# Changing a minibinder against a DUF4251 protein

An arginine stood on a helix beside the strands that formed most of the binding site, its positive charge close to two arginines of the starting binder. The target was a DUF4251 domain-containing protein from Mucilaginibacter, and the binder was a 73-residue minibinder that met it with two helices.

Target sequence: MLTIFLLGTAVLSSCRKDEDLNAFVDKKTDSTAISSSIGSFLATEGKLKVVLEDSTYTFDAAVDSIAFIKVDTAGSEYFGITAINKAHTVSFGISGAGAAVNKTKATVAGGQLLFKLDSQAVAYTLSRQAHKLDLGKLNLKKYKEEEEKGIEAKGSFTTFLEKGAIKDSVMYKVTGSFDLKF

Starting binder: QRSRRREERLREFIKLQQALFKLQLRIFIRRLRALAAEDGEDDEEAYEELRAEDREDLEEMIEAYESFVDEQQ

Folding the sequences together gives this model.
């Protein structure tokens, strides 16, 4: 007697998740005024340094995987730097709101540090408290983008992450610097 | 064969990073909307629903990373 109503409720919950994902990252033709795109550029040389507490994680484009990412969705632009080390034990990403231009100081729009421990990963993501206090900055001290020649990006960042889904999580300050060619 | 394997690994890296980037932005925009909406009549209940959605997205990020790592083994 109750089965039909329970099934209906579950379906509605699933549809909400799908709508949020599609509405945000839905791909459309480039010719429209409302479009979404993700551009990814692999680093060919340089280094990225990430500091969490007393630990430093360095990624070298020669041996690790590093990318520059640009997103344009409905006129809102975001850019970021992401990396994973050769051993795949540490993954990092940081993004800023706005267009990637020389000398910009972007407000942080996202960040993560993922660590692989045995068969499980541990994640640090942008702090919920940082949204009320200080999201941090992603600075492009030097940025040059030339058609057919690629991207050169040098800068630094400061942001605040939280560990896992722990309630009232402590904010962890994460800083770093990069000098990369893509 | 070495070049093909490296290209395949870089493609999987890009797929992972795009997935993580999408999840980060979804969380970020959801939190900004919550701050802009100002409290209604029950901030605690709305806060817990928001936290549950963030947790689901965090779990999806972890699963994407673990799947990538396992496939590279």
């Amino acid at each position: 007697m109750l089965t039909i109503f329970l099934l209906g409720t579950a379906v509605l919950s699933s549809c909400r998740k799908d709508e949020d994902l599609n509405a945000f990252v839905d791909k459309k033709t480039d010719s429209t005024a409302i479009s979404s795109s993700i551009g990814s550029f692999l680093a060919t040389e340089g280094k990225l340094k990430v500091v969490l507490e007393d630990s430093t994680y360095t990624f070298d484009a020669a041996v690790d995987s590093i990318a520059f990412i640009k997103v344009d969705t409905a006129g809102s632009e975001y850019f970021g730097i992401t990396a994973i080390n050769k051993a795949h034990t540490v993954s990092f990403g940081i993004s800023g709101a706005g267009a990637a231009v020389n000398k910009t100081k972007a407000t942080v729009a996202g960040g993560q540090l993922l660590f692989k421990l045995d068969s499980q990963a541990v994640a640090y993501t942008l702090s919920r408290q940082a949204h009320k206090l200080d999201l941090g900055k992603l600075n492009l001290k030097k940025y040059k983008e030339e058609e057919e020649k690629g991207i050169e990006a040098k800068g630094s960042f400061t942001t605040f992450l939280e560990k896992g889904a722990i309630k009232d999580s402590v904010m962890y300050k994460v800083t770093g610097s990069f000098d990369l060619k893509f | 064969q070495r070049s093909r394997r490296r290209e395949e690994r870089l493609r999987e890296f890009i797929k992972l990073q795009q997935a993580l980037f999408k999840l980060q932005l979804r969380i970020f925009i959801r939190r900004l909307r919550a701050l802009a909406a100002e409290d209604g009549e029950d901030d605690e209940e709305a806060y817990e629903e928001l936290r549950a959605e963030d947790r689901e997205d965090l779990e999806e990020m972890i699963e994407a990373y673990e799947s990538f790592v396992d496939e590279q083994q």

Nothing was measured experimentally; all structures and binding effects were computational predictions. Each design was made from, and compared with, the best so far, called the template. Changes always refer to the binder.

1. E66L replaced a second-helix glutamate that touched target A121 and hydrogen-bonded to its backbone. It was predicted to make the binder far less potent than the template. The binder could no longer be placed reliably, suggesting that leucine was a poor substitute for a polar group beside the target's backbone.

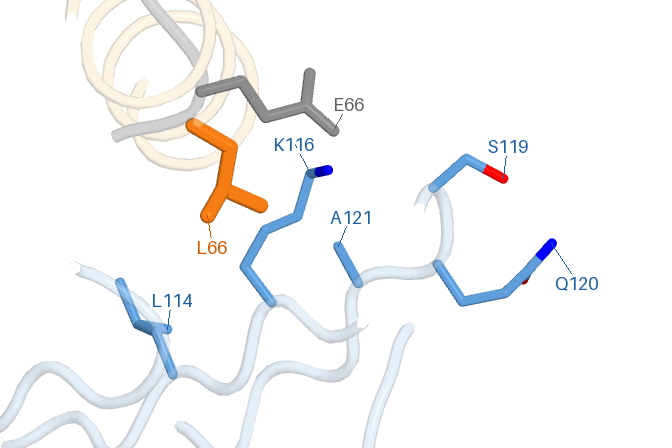
E66L near target K116, S119 and A121, with the old side chain gray, the new one orange and target residues blue. Only one of the repeated predictions is pictured each time, with dashes for its possible hydrogen bonds; some don't hold up in repeat predictions, and the text doesn't count them.

2. L25I altered a first-helix leucine lying against target F24, V71 and Y78. The change was predicted to benefit binding, and this design became the template. Isoleucine kept only the Y78 contact, but binder F13 reached target T82, and binder Q17 gained hydrogen bonds to target S40 and the A67 backbone. Branching nearer the backbone may have let the helix settle better.

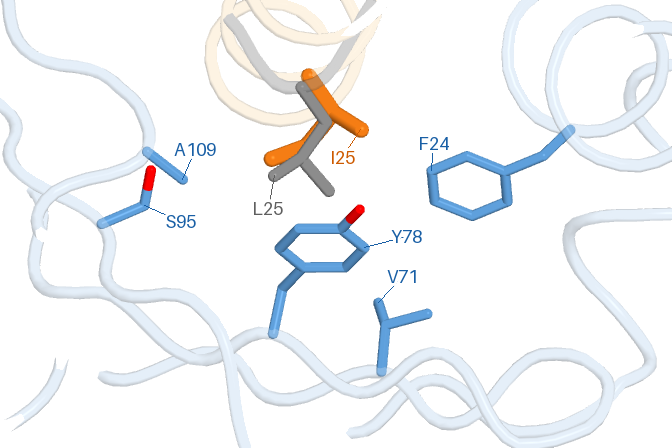
L25I beside target F24, V71 and Y78.

3. F21Y+F28Y+F68G changed three phenylalanines. The first lay against target I69, V71, Y78, F79 and S95, the second against Y78, A109 and H131, and the third against I84 and H88. The computed effect was strongly unfavorable, and no dependable binding arrangement emerged. Burying new hydroxyls or replacing a ring with flexible glycine could each have been costly.

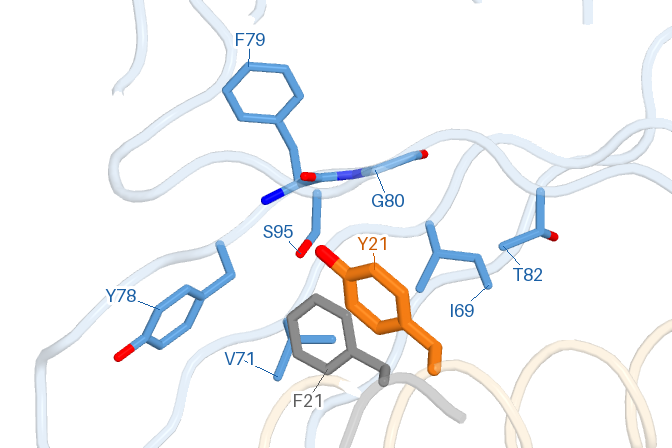
F21Y among target I69, V71, Y78 and S95.

4. In A36M+E48M+R51N, the original alanine had no lasting contact, the glutamate grazed target K167, and the arginine touched target R128, I166 and K167. Predicted potency fell far below the template's. The binder shifted, its M48 reached target R128 and Q129, and its M36 and N51 found no steady partner. The long arginine may have been useful despite the nearby positive charge, although its role was not isolated.

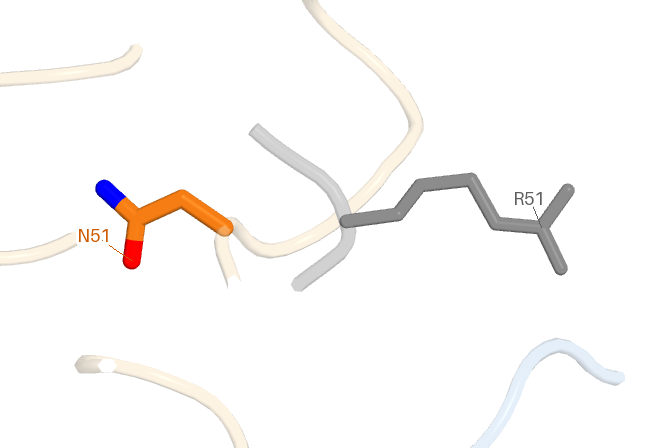
R51N, with the old binder superimposed on the new pose.

5. R26M+F28L+D54G replaced an arginine with no steady partner, the ring against target Y78, A109 and H131, and an aspartate at the fringe of target R128. The set was modelled as highly detrimental to binding. In a shifted pose, binder M26 met target D30 and I34, while binder L28 retained only target A109. Lost aromatic packing or a helix loosened by glycine might explain the decline.

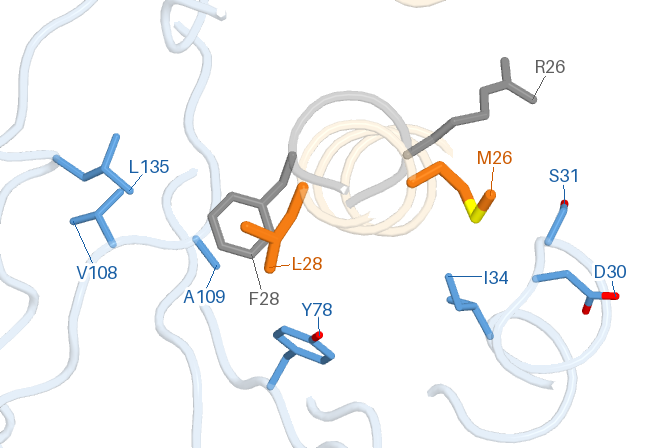
F28L and R26M with target D30, I34, Y78 and A109.

6. F28Y alone added a hydroxyl to the ring that touched target Y78, A109 and H131. The prediction was strongly unfavorable. Tyrosine kept target Y78 and A109 and exchanged H131 for A97 and L135, but the binder moved, and its F13 lost target I66 and A67. The site apparently could not accommodate the hydroxyl without disturbing packing farther along the helix.

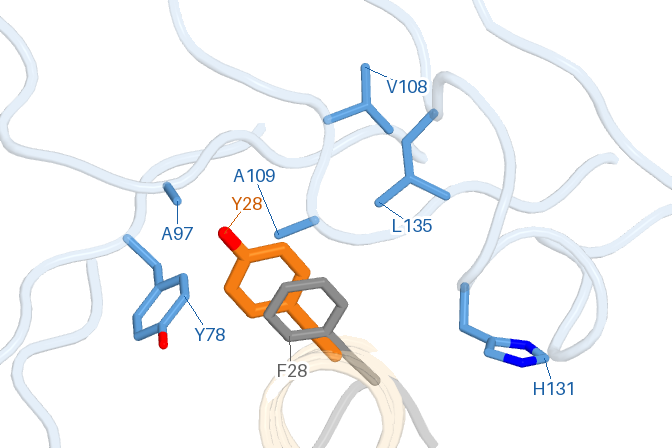
F28Y with target Y78, A97, A109, H131 and L135.

7. K22Q+R31N+V69E changed a lysine against target F24, an arginine that touched target R128 and H131 and hydrogen-bonded to the L126 backbone, and a valine grazing target H88. The binder was expected to be much less potent than the template. No trustworthy complex was obtained, so contacts could not show which change mattered.

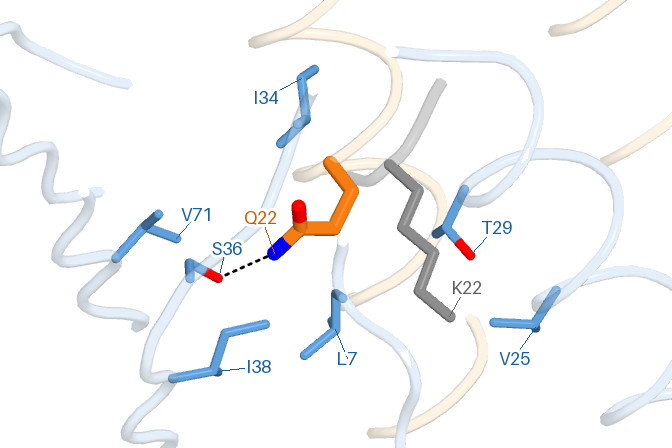
K22Q near target V25, I34, S36 and I38.

8. K22H+Q24E+F28Y altered the lysine against target F24, a glutamine hydrogen-bonded to target S95 and Q112, and the ring beside target Y78. The combination was predicted to be very detrimental. Binder E24 stayed against target G110 and Q112 but lost both bonds, perhaps because glutamate lacks the amide's hydrogen-bond donor. The pose also shifted, and F28Y had already done badly alone, so the glutamate's share remained uncertain.

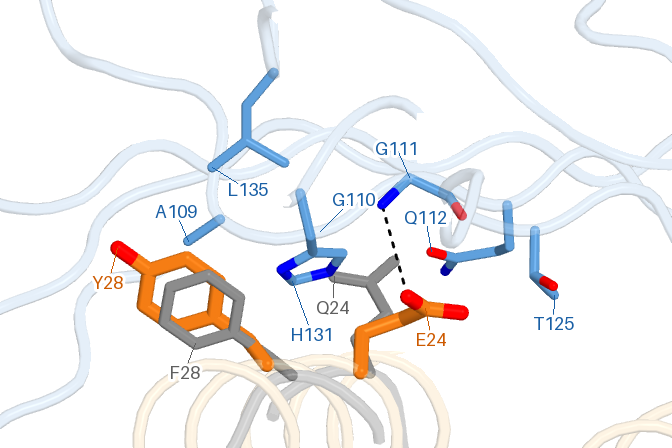
Q24E and F28Y with target A109, G110, Q112 and H131.

9. I25M put a longer, unbranched side chain in place of the isoleucine against target Y78. Its computed effect on binding was strongly unfavorable. Methionine still touched that tyrosine, but binder F13 lost target T82 and binder Q17 lost target A67. Contacts gained with isoleucine thus disappeared, suggesting that shape mattered beyond hydrophobicity.

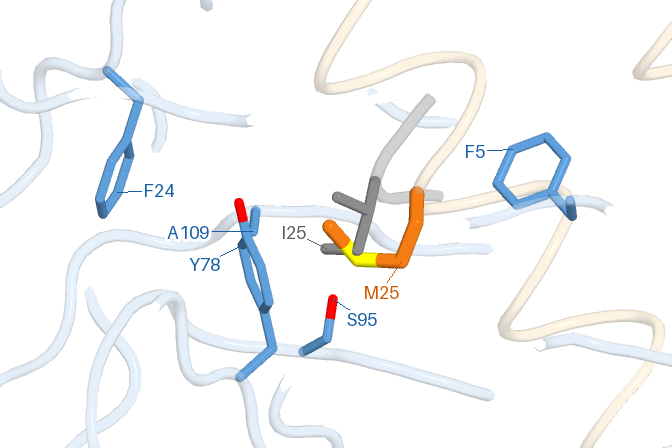
I25M beside target F24 and Y78.

10. I25S exchanged the same isoleucine, resting on target Y78, for a small polar residue. Predicted potency dropped far below the template's. Serine made no lasting contact, the binder shifted, and its F21 also lost target Y78. Of the four residues tried here, isoleucine seemed to offer the best combination of nonpolar bulk and shape.

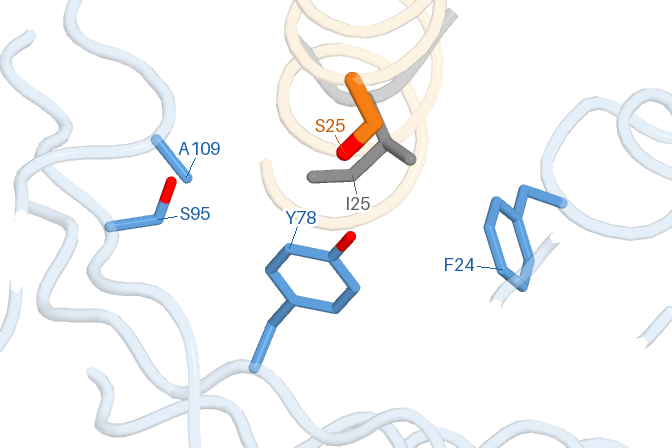
I25S near target F24, Y78 and A109.

11. Q18R replaced a first-helix glutamine that touched target I38 and hydrogen-bonded to target S40. It was predicted to be neutral for binding, and the template was retained. Arginine preserved both interactions, probably because it too offers an aliphatic stem ending in hydrogen-bond donors.

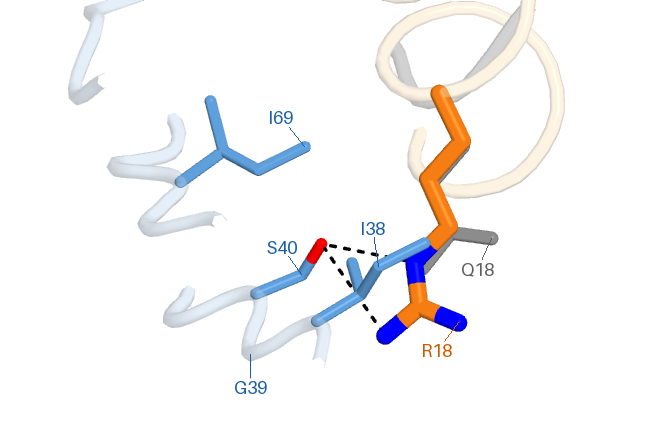
Q18R beside target I38 and S40.

12. I14T+R31M+Y47F changed an isoleucine against target S40 and L42, the arginine bonded to the target's L126 backbone, and a tyrosine grazing target R128. The modelled effect was highly unfavorable. The binder shifted, and its T14 lost target L42. Binder M31 lay against target L126, R128, H131 and L135 without the hydrogen bond. Either loss could have contributed.

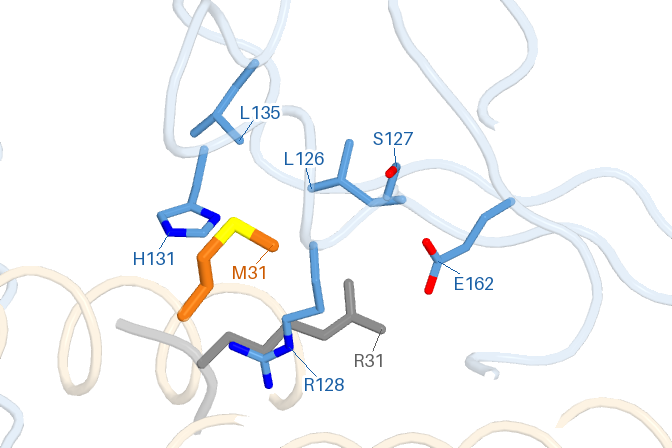
R31M among target L126, R128, H131 and L135.

13. I14L exchanged the isoleucine against target S40 and L42 for its isomer. The binder was predicted to be about as potent as the template, so the change was not kept. Leucine maintained both contacts, suggesting that this position was less sensitive to branching than binder position 25.

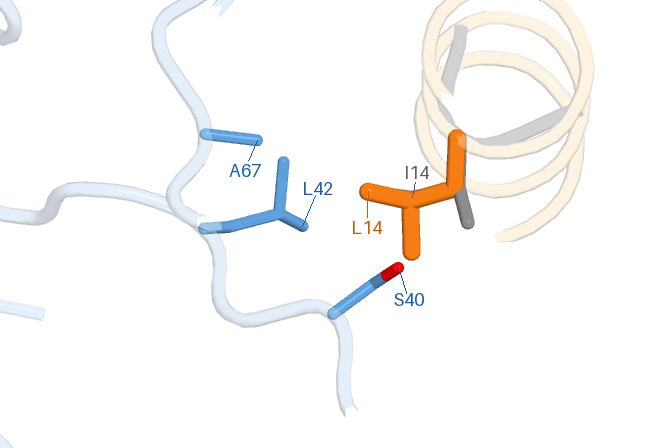
I14L with target S40, L42 and A67.

14. L16F+Q18R+R31G changed a leucine without a steady partner, the glutamine at target I38 and S40, and the arginine at target L126, R128 and H131. The set was predicted to benefit binding, and all three changes entered the template. Binder F16 reached target S91, and binder R18 kept the glutamine's contacts. Target R128 now hydrogen-bonded to the backbone of binder I27 and touched binder L50, though it also neared binder R30. Glycine may have made room for it and relieved repulsion. Since Q18R alone had appeared neutral, the other changes were likelier causes, but neither was tried separately.

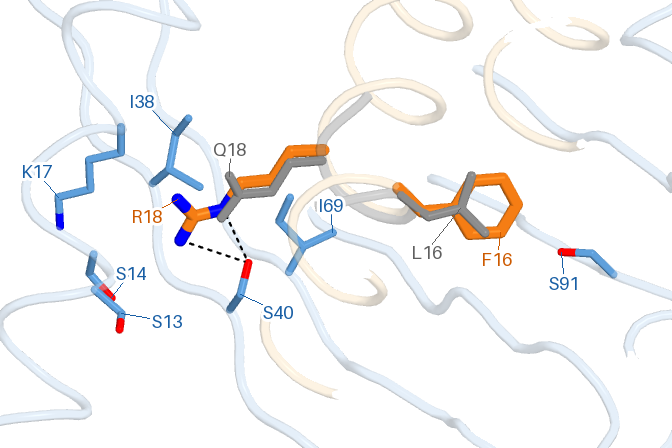
Q18R and L16F with target I38, S40 and S91.

15. Y65L replaced a second-helix tyrosine that lay among target I84, L114, F115, K116 and A121 and hydrogen-bonded to the backbones of target H88, T89 and K116. The predicted effect was strongly unfavorable, with no reliable placement of the binder. Leucine has neither the broad ring nor the hydroxyl, which together probably anchored this helix.

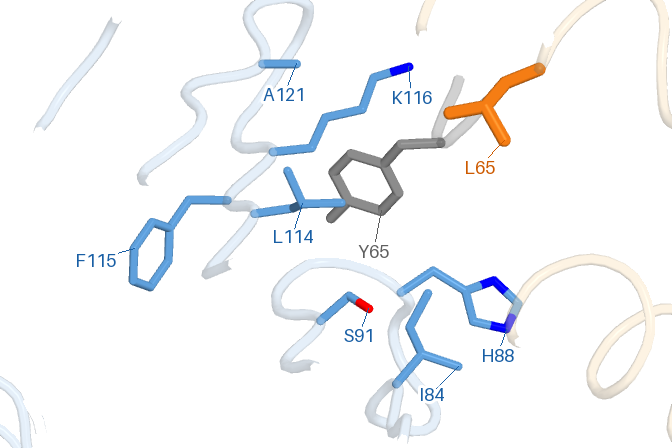
Y65L superimposed on the earlier pose, with target I84, H88, L114 and K116.

16. Q17A+L32Q+L35E replaced a glutamine hydrogen-bonded to target S40, T82 and the A67 backbone, along with two leucines, one grazing and one touching target H131. Predicted potency was about equal to the template's, and the changes were not kept. Binder A17 touched only target T82, binder Q32 had no steady partner, and binder E35 met target K132. The contacts did not explain why losing the hydrogen bonds cost so little.

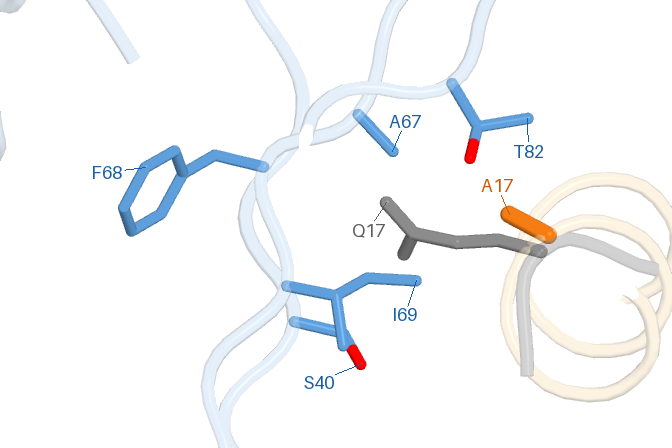
Q17A with target S40, A67 and T82.

17. F16H+Q24K+I62Y changed the ring on target S91, the glutamine bonded to target S95 and Q112, and an isoleucine against target A123. The set was computed to be severely detrimental to binding, and the binder's position became uncertain. A partly buried lysine charge or crowding by tyrosine was plausible, but the effects of the three changes could not be separated.

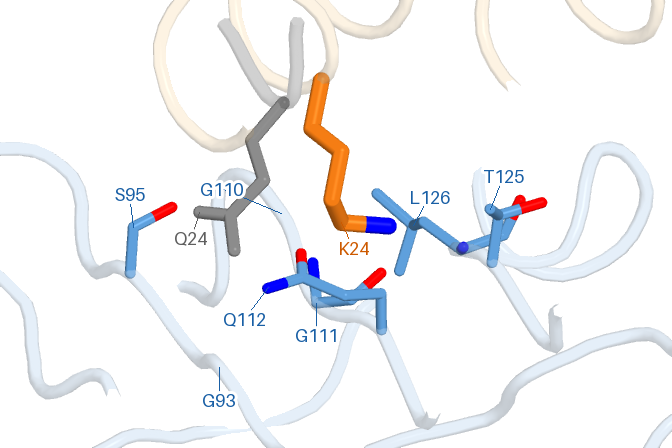
Q24K superimposed on the earlier pose, with target S95, G110 and Q112.

The best overall was design 14, which carried L16F+Q18R+L25I+R31G and was predicted to bind far better than the starting binder, with a confidently modelled interface.

Final binder: QRSRRREERLREFIKFQRALFKLQIRIFIRGLRALAAEDGEDDEEAYEELRAEDREDLEEMIEAYESFVDEQQ

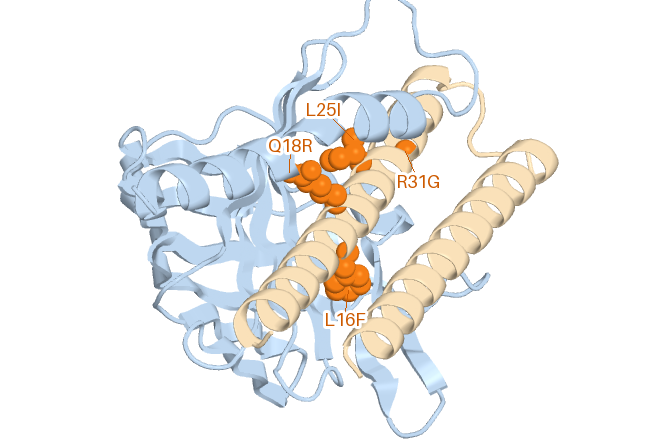
The final complex, with the target pale blue, the binder pale orange and side chains that differ from the start as orange spheres.

The predictions favored a largely hydrophobic first helix laid across the target's strands. Binder F13 covered target L42, A67 and I84, binder F21 met target I69, V71 and Y78, and binder F28 met target Y78 and A109. Binder position 25 did best with isoleucine, and position 28 with phenylalanine. Position 14 accepted isoleucine or leucine, and position 18 accepted glutamine or arginine as a partner for target S40. On the second helix, the models favored tyrosine at 65, for both packing and backbone hydrogen bonds, and glutamate over leucine at 66.

Combined changes gave weaker support for phenylalanine at binder position 16, glutamine at 24 to bond with target S95 and Q112, and a small residue at 31 to leave room for target R128. The clearest choices to avoid, according to the predictions, were methionine or serine at binder position 25, a ring hydroxyl at 28, and leucine at 65 or 66.